# Editing a nanobody against a STAS/SEC14 domain-containing protein

The target is a STAS/SEC14 domain-containing protein from Cytophagales.

Target sequence: MKNDKSEFMEVVFHKTSKTLELIWLEKTLRLSDRLFRQELKKQTQWVKEHHPTNILIDATQFVFPIAPPTQTWINDQIHCAFTKAGIGKIGILKSIEFISQLSIEQTIEANTQPGLKLKIFEARQTAFDWLMA

Starting nanobody, numbered sequentially along the chain: QVQLQESGGGLVEAGGSLRLSCLGSGLFSRILVMGWFRQAPGKEREFVASIPLSGDITNYADSVKGRFTISRDNAKNTVYLQMSSLKPEDTAVYYCAGELSKTDDVWGQGTQVTVSS

Predicted complex (target, then binder):
Amino acid sequence: MKNDKSEFMEVVFHKTSKTLELIWLEKTLRLSDRLFRQELKKQTQWVKEHHPTNILIDATQFVFPIAPPTQTWINDQIHCAFTKAGIGKIGILKSIEFISQLSIEQTIEANTQPGLKLKIFEARQTAFDWLMA
Amino acid sequence: QVQLQESGGGLVEAGGSLRLSCLGSGLFSRILVMGWFRQAPGKEREFVASIPLSGDITNYADSVKGRFTISRDNAKNTVYLQMSSLKPEDTAVYYCAGELSKTDDVWGQGTQVTVSS
């Protein structure tokens, strides 16, 4: 359904690998913290719709520094929801913007969901190989 | 643009073997994961096997483990499904699928496999 799209992300579900591919767009320059949290809530709805076991986040064009309170919120609300929905692995393609990438790394380091593995990659094929492992 | 075409289906006796092929046209090297699915009459399409482009980590449905083997020849733009010890329950239309980055999955049109008792 076309309403699976957002202004800030594209989504593709891959049936063979059971991977939900989430692609951040250049418009992330226009994000606020409120809009960013809304986008992450959309991700949880797409997970409920498609029932993936894996997520690939293409953050290569993601330009938004995630503040520490939002990093905590992600762990408590978003990663928790993913774990409850059966997500085991999240691969993340590295952002080209240093501050945004550092904030992604901090968010990953803050994860407390023991059944959820998160890993950063530079190459899409390497990420898919890891997701399929 | 990638297109997939299955071949090798047919009628075979129970206990027999068949080899299915999935030929890719276009940019086959852009396909990150290849898979086989099957659909029996009146049932939903179900996963059979998968293989990634650059790895050899294969996955199989429990119902086919030990009997089916997926393999890939990138030089020929082809994925194979070697089916052995076939059972009447394996009767279905077999589809190959390809996963590309940022694009909906690509599917072949299917090839019929019929296993007689």

All structures and binding outcomes here are computational estimates, and none has been measured.

## 1. G35T/S50I

The nanobody's Gly35 (CDR1) and Ser50 (CDR2) both graze the target's Thr16, and Ser50 also brushes its Met132.

The calculation strongly disfavors this variant, so the starting design remains the template, the best design so far. No reliable binding pose emerges. Both replacements are larger and branched at the beta carbon, so crowding near Thr16 is plausible, though either edit could be responsible.

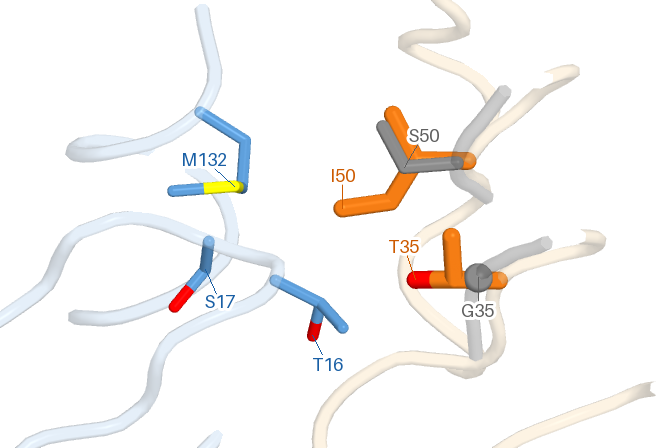
S50I and G35T near target Thr16, Ser17 and Met132, with old side chains gray, new ones orange and target residues blue. In every panel, a dashed line is a polar contact in that particular model; some don't hold up in repeat predictions, and the text doesn't count them.

## 2. S54Q/D104V

In CDR2, Ser54 hydrogen-bonds to the target's Asp129. In CDR3, Asp104 makes slight contact with target Val12.

Predicted affinity falls sharply, and the template stays. The complex is too uncertain to read contacts from. Glutamine may be too long to reproduce serine's close hydrogen bond, but valine also removes a charge from CDR3, and the two effects cannot be separated.

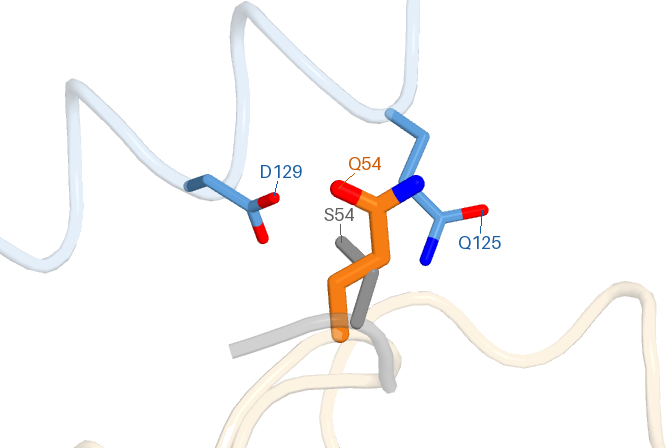
S54Q near target Gln125 and Asp129, with the variant laid onto the template's pose.

## 3. L53G/E99D

Leu53 in CDR2 rests against the target's Gln125. Glu99 in CDR3 contacts target His14, Thr16 and Ser17, hydrogen-bonding to the backbone of the latter two and to the Ser17 side chain.

The variant ranks better and becomes the template. Asp99 keeps those hydrogen bonds and adds one to the Thr16 side chain, although it no longer packs against Ser17. Gly53 only skims target Gln125 and Asp129, and the nanobody's Ser101 loses its hydrogen bond to target Glu21. The shorter acid probably suits the backbone NH groups and hydroxyls of this target loop, though glycine may also help by relaxing CDR2.

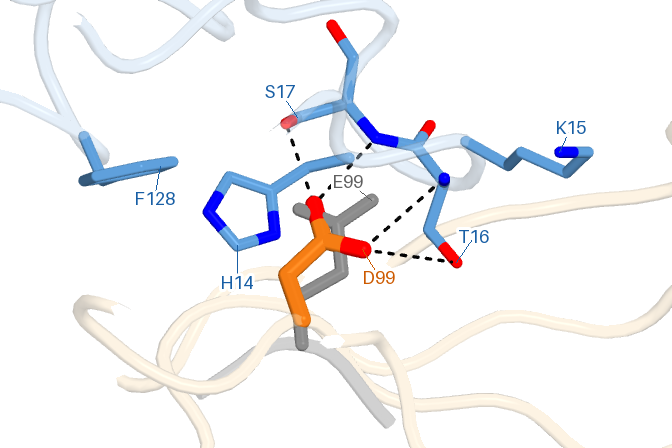
E99D beside target His14, Lys15, Thr16, Ser17 and Phe128.

## 4. P52T/T103E

Pro52 in CDR2 lightly touches the target's Asp129, while Thr103 in CDR3 skims target Val12 and His14.

This is a predicted gain, and both edits join the template. Thr52 hydrogen-bonds to Asp129 and nestles against it and target Met132. The nanobody's Ile57 now also meets Asp129, although its Asp56 comes close to that like charge. Glu103 remains peripheral. Threonine is the likelier contributor, since it offers a hydroxyl for the carboxylate and a methyl group for packing.

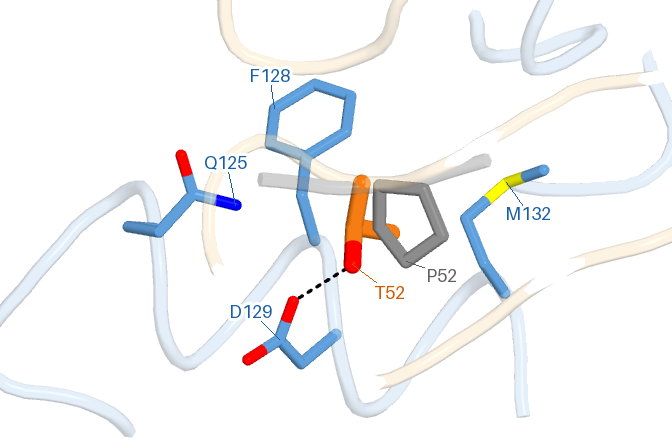
P52T with target Gln125, Phe128, Asp129 and Met132.

## 5. L32M/V33L

Leu32 in CDR1 lies against Arg124, Gln125 and Phe128 on a target helix, and its backbone hydrogen-bonds to Gln125. Its neighbor Val33 contacts target Thr16, Phe128 and Met132.

The pair is predicted to diminish binding greatly and is dropped. The model finds no convincing pose. Both edits preserve hydrophobicity while lengthening the side chain, which suggests that shape matters around Phe128.

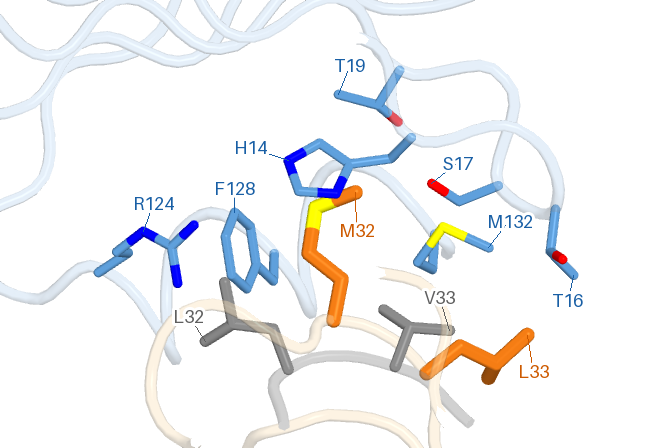
L32M and V33L among target His14, Thr16, Ser17, Thr19, Arg124, Phe128 and Met132.

## 6. G35N/D99Q

The nanobody's Gly35 sits at the edge of target Thr16, while its Asp99 hydrogen-bonds to both backbone and side chains of target Thr16 and Ser17.

The variant ranks far worse, leaving the template unchanged. Its placement on the target is unresolved. Glutamine is longer than aspartate and neutral, so it may serve that cluster of donors poorly. Asparagine also adds bulk where there was no side chain.

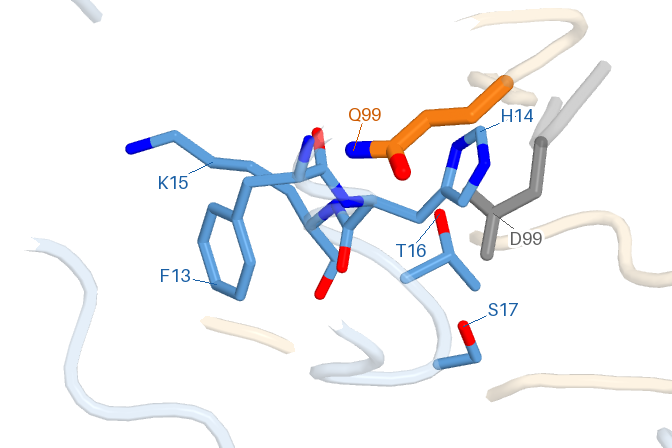
D99Q beside target Phe13 through Ser17, with the variant laid onto the template's pose.

## 7. L32E/S50G/D99Y/D104G

On the nanobody, Leu32 covers target Arg124, Gln125 and Phe128, and Asp99 holds target Thr16 and Ser17. Ser50 grazes target Thr16 and Met132, and Asp104 grazes target Met1 and Val12.

The result is a large predicted loss, and nothing is kept. No dependable pose is available. Likely liabilities are a charge against Phe128 and a bulky ring in place of a compact acid, but four simultaneous edits prevent assigning blame.

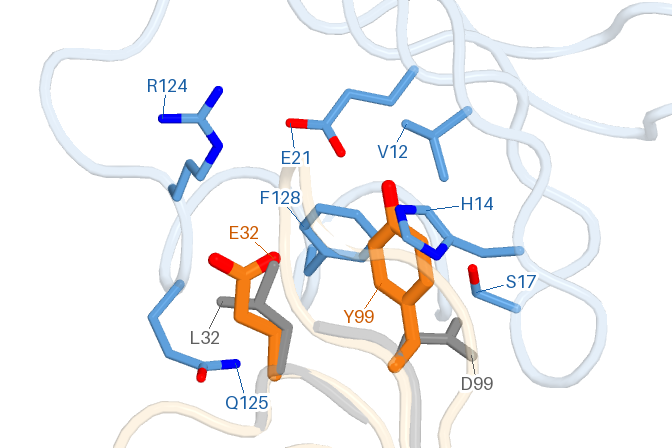
D99Y and L32E near target His14, Ser17, Arg124 and Phe128, with the variant laid onto the template's pose.

## 8. D99E/L100N

The first edit restores the original glutamate in place of Asp99, which grips target Thr16 and Ser17. Next along CDR3, Leu100 brushes target His14 and Glu21.

Predicted affinity falls, so the template keeps Asp99 and Leu100. Glu99 lacks the hydrogen bond to the Thr16 side chain, and Asn100 only grazes His14. The nanobody's Ser101 regains its bond to Glu21, but its Lys102 stops packing against target Arg124. This agrees with variant 3 in suggesting a preference for the shorter acid, although losing leucine could also matter.

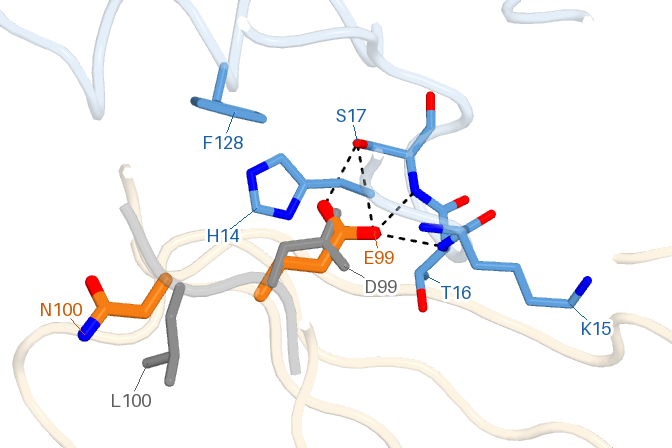
D99E and L100N with target His14, Lys15, Thr16, Ser17 and Phe128.

## 9. I31L/S101G

Ile31 in CDR1 makes marginal contact with the target's Gln125. Ser101 in CDR3 hydrogen-bonds to target Arg124.

The calculation disfavors the variant, and it is set aside. Leu31 is just as marginal, and Gly101 only skims target His14, Glu21 and Arg124. The nanobody's Asp99 gives up its hydrogen bonds to target Thr16 for one to His14 and a contact with Phe128, while its Asp105 picks up the Thr16 backbone. Glycine may loosen CDR3 while withdrawing contact from Arg124.

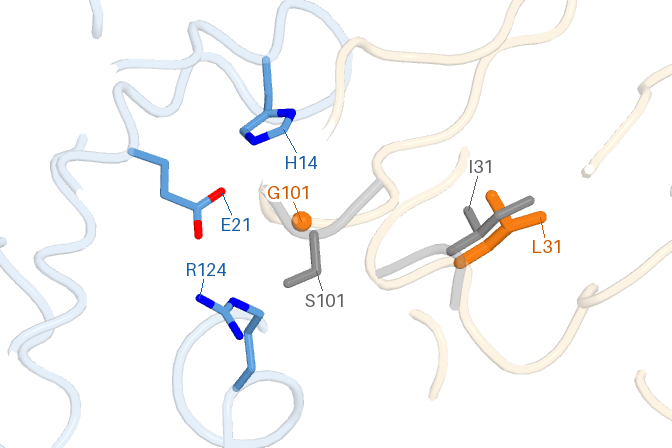
S101G and I31L, with target His14, Glu21 and Arg124.

## 10. V33M/D105Q

The nanobody's Val33 sits among target Thr16, Phe128 and Met132. Its Asp105 lies against target His14 and hydrogen-bonds to that residue and to the Lys15 backbone.

This variant ranks much worse, and the template stands. No trustworthy complex is predicted. Methionine may overfill valine's space, and neutral glutamine may be a weaker partner for the donors that Asp105 engages.

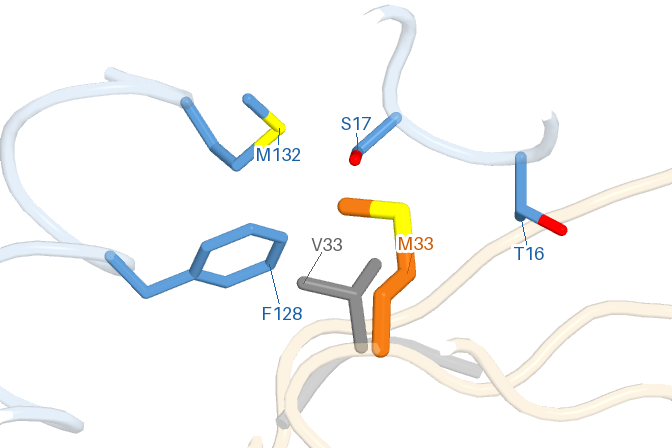
V33M near target Thr16, Ser17, Phe128 and Met132.

## 11. L32F/G35D

Both edits are in CDR1, where Leu32 leans on target Arg124, Gln125 and Phe128, and Gly35 just reaches target Thr16.

Predicted affinity drops steeply, and neither edit is retained. The pose is uncertain. A rigid ring may not fit where leucine does, and aspartate could bury a charge in a cramped spot.

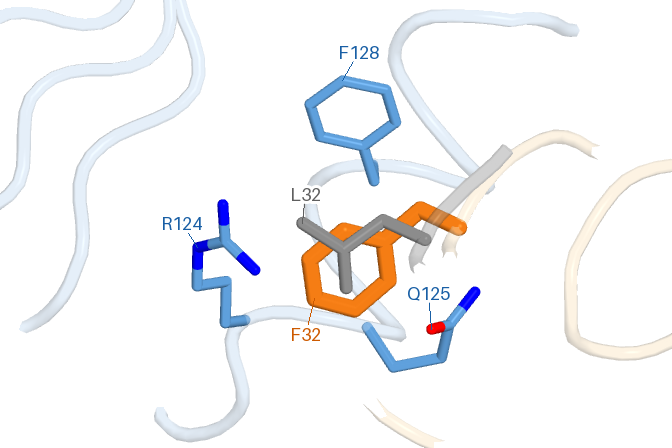
L32F facing target Arg124, Gln125 and Phe128.

## 12. V33W/G35Q

The nanobody's Val33 and Gly35 both border target Thr16, with Val33 also meeting target Phe128 and Met132.

The calculation heavily disfavors the pair, so the template is unchanged. The model cannot place this nanobody with confidence. Both edits add considerable volume, which may keep the surfaces apart. Every replacement for Gly35 so far has fared badly, but always alongside another edit.

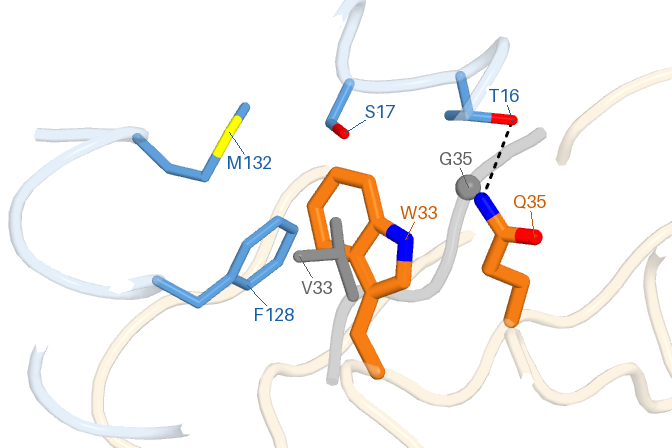
V33W and G35Q near target Thr16, Ser17, Phe128 and Met132.

## 13. S54G/G55E/S101P/D104E

In CDR2, Ser54 hydrogen-bonds to target Asp129 and Gly55 has no steady contact. In CDR3, Ser101 hydrogen-bonds to target Arg124 and Asp104 skims target Met1 and Val12.

The combination is predicted to boost binding and becomes the template. Gly54 and Glu55 both hydrogen-bond to Asp129 through their backbones. Glu55 also presses against it, bringing like charges close, while the nanobody's Asp56 no longer does so. Pro101 rests on Arg124, Glu104 only grazes Val12, and the nanobody's Val33 loses contact with target Met132.

Glycine may let CDR2 turn its NH groups toward the carboxylate, and proline may stiffen CDR3. Evidently a hydrogen bond from position 101 is dispensable, but no single edit can take the credit.

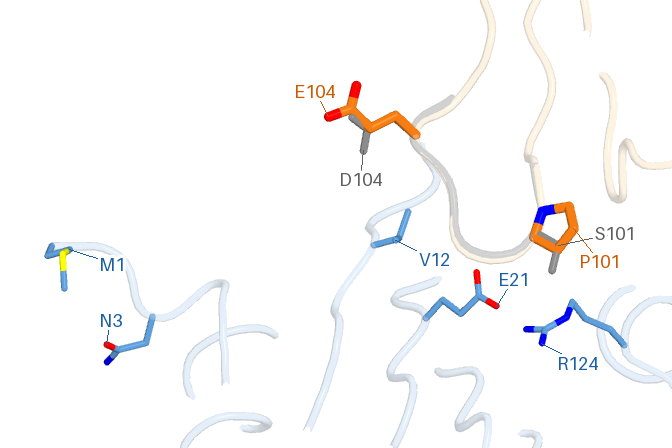
D104E and S101P with target Met1, Asn3, Val12, Glu21 and Arg124.

## 14. L32V/A97G/G98F/L100Y

The nanobody's Leu32 contacts target Arg124, Gln125 and Phe128. In CDR3, Ala97 and Gly98 brush target Thr16, and the Leu100 backbone hydrogen-bonds to target His14.

A large predicted loss leaves the template in place. Val32 keeps Arg124 and Phe128 but loses Gln125, including the backbone hydrogen bond. Gly97 and Phe98 still only brush Thr16, and Tyr100 loses the His14 bond.

Elsewhere on the nanobody, Phe37 leaves target Lys15, Gly54 loses its bond to target Asp129, and Asp99 loses the Thr16 backbone. New bonds from Asp105 to Thr16 apparently cannot compensate for this widespread loosening.

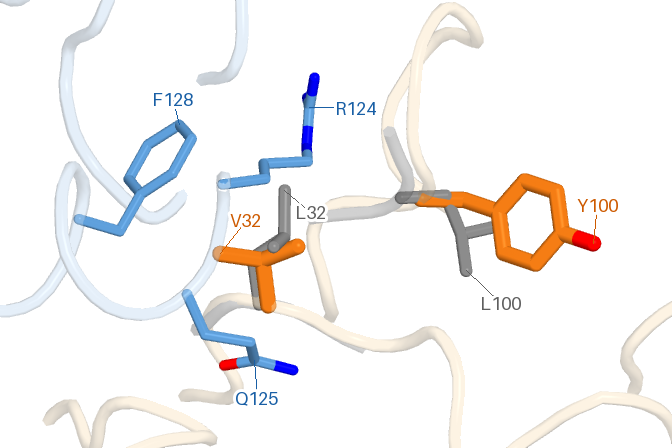
L32V and L100Y, with target Arg124, Gln125 and Phe128.

## 15. S50I/E55W/D99E/D105A

In CDR2, Ser50 grazes target Thr16 and Met132, and Glu55 engages target Asp129. In CDR3, Asp99 and Asp105 together hydrogen-bond along the target's His14 to Ser17.

The variant ranks far below the template and is discarded. It yields no credible pose. Alanine cannot make Asp105's side-chain hydrogen bonds, and the other edits all add bulk. Glu99 alone is an unlikely explanation, since earlier designs carrying it still docked.

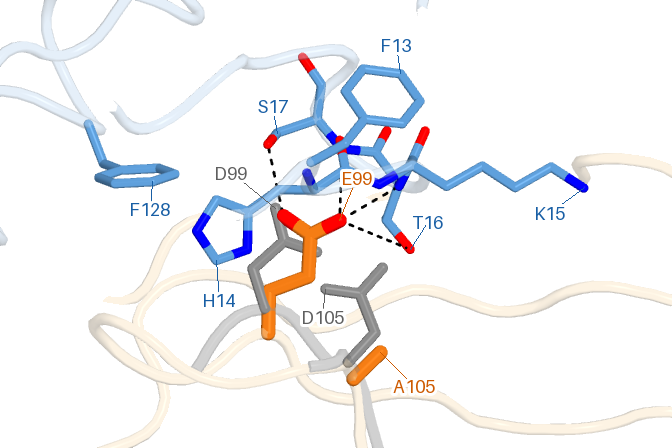
D99E and D105A beside target Phe13 through Ser17 and Phe128.

## 16. V33H/N59I

In the template, Val33 contacts target Thr16, Ser17 and Phe128. Asn59 in CDR2 hydrogen-bonds to the backbone of target Met132.

These edits are predicted to diminish binding markedly and are not carried forward. His33 touches Ser17, Phe128 and Met132 but leaves Thr16. Ile59 lies against Met132 without the hydrogen bond. The nanobody's Asp99 gains contact with Phe128 while losing its packing and backbone bond at Thr16, and its Phe37 leaves target Lys15. The larger ring may displace the target loop from these partners.

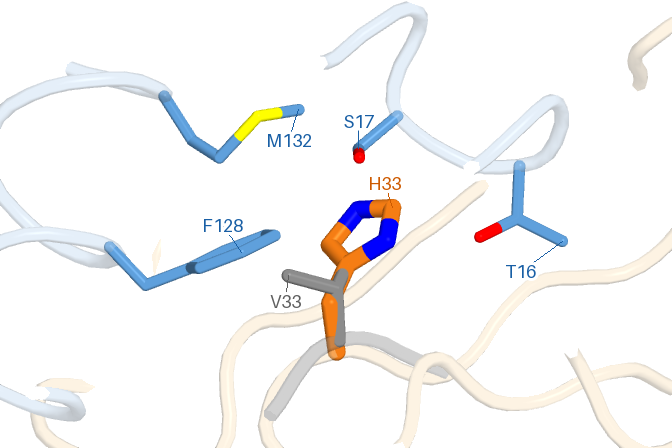
V33H among target Thr16, Ser17, Phe128 and Met132.

## 17. G53R/I57Y

Both edits are in CDR2. Gly53 skims target Gln125 and Asp129, and Ile57 rests on target Asp129, Met132 and Ala133.

Predicted affinity falls a long way, and the template holds. Arg53 packs against Gln125 and hydrogen-bonds to it, and Tyr57 keeps isoleucine's partners. However, the nanobody loses the Leu32 backbone bond to Gln125, the Val33 contact with target Phe128 and the Thr52 bond to Asp129. The larger side chains seem to make their own contacts at the expense of the surrounding fit.

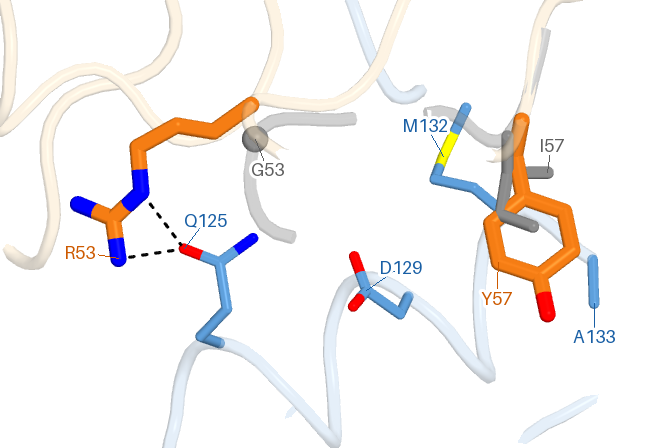
I57Y and G53R along target Gln125, Asp129, Met132 and Ala133.

## What the predictions favor

The best design is variant 13, which carries P52T/L53G/S54G/G55E/E99D/S101P/T103E/D104E. It ranks far better than the start, with a confidently predicted interface.

Final sequence: QVQLQESGGGLVEAGGSLRLSCLGSGLFSRILVMGWFRQAPGKEREFVASITGGEDITNYADSVKGRFTISRDNAKNTVYLQMSSLKPEDTAVYYCAGDLPKEEDVWGQGTQVTVSS

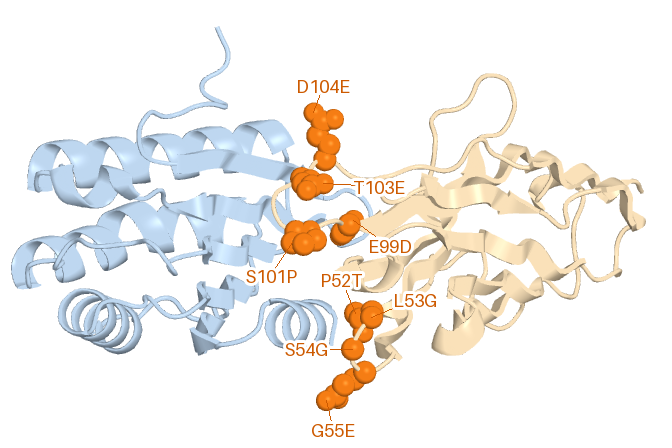
The final complex, with the target pale blue, the nanobody pale orange and side chains that differ from the start as orange spheres.

Along the target's His14 to Ser17, the predictions favor short acids at nanobody positions 99 and 105. The Leu100 backbone adds a bond to His14, and framework Phe37 and Trp107 cover Lys15. Nearby, the nanobody's Lys102 forms a salt bridge with target Asp58 and a backbone bond to target Glu21, though it was never varied.

On the target helix, the favored partners are Leu32 and Val33 around Phe128, with Pro101 against Arg124. Target Asp129 is best served by a small hydroxyl side chain at 52 and backbone donors at 54 and 55, alongside glycine at 53. The nanobody's Ile57 and Asn59 supply packing and a hydrogen bond at target Met132.

The predictions argue against reshaping nanobody position 32, enlarging 33, 35 or 50, putting bulky residues at 53 and 57, or removing the charges at 99 and 105. Because every variant combines edits, these preferences are inferences. Overall, the calculation favors compact side chains that let the nanobody meet the target's loop and helix together.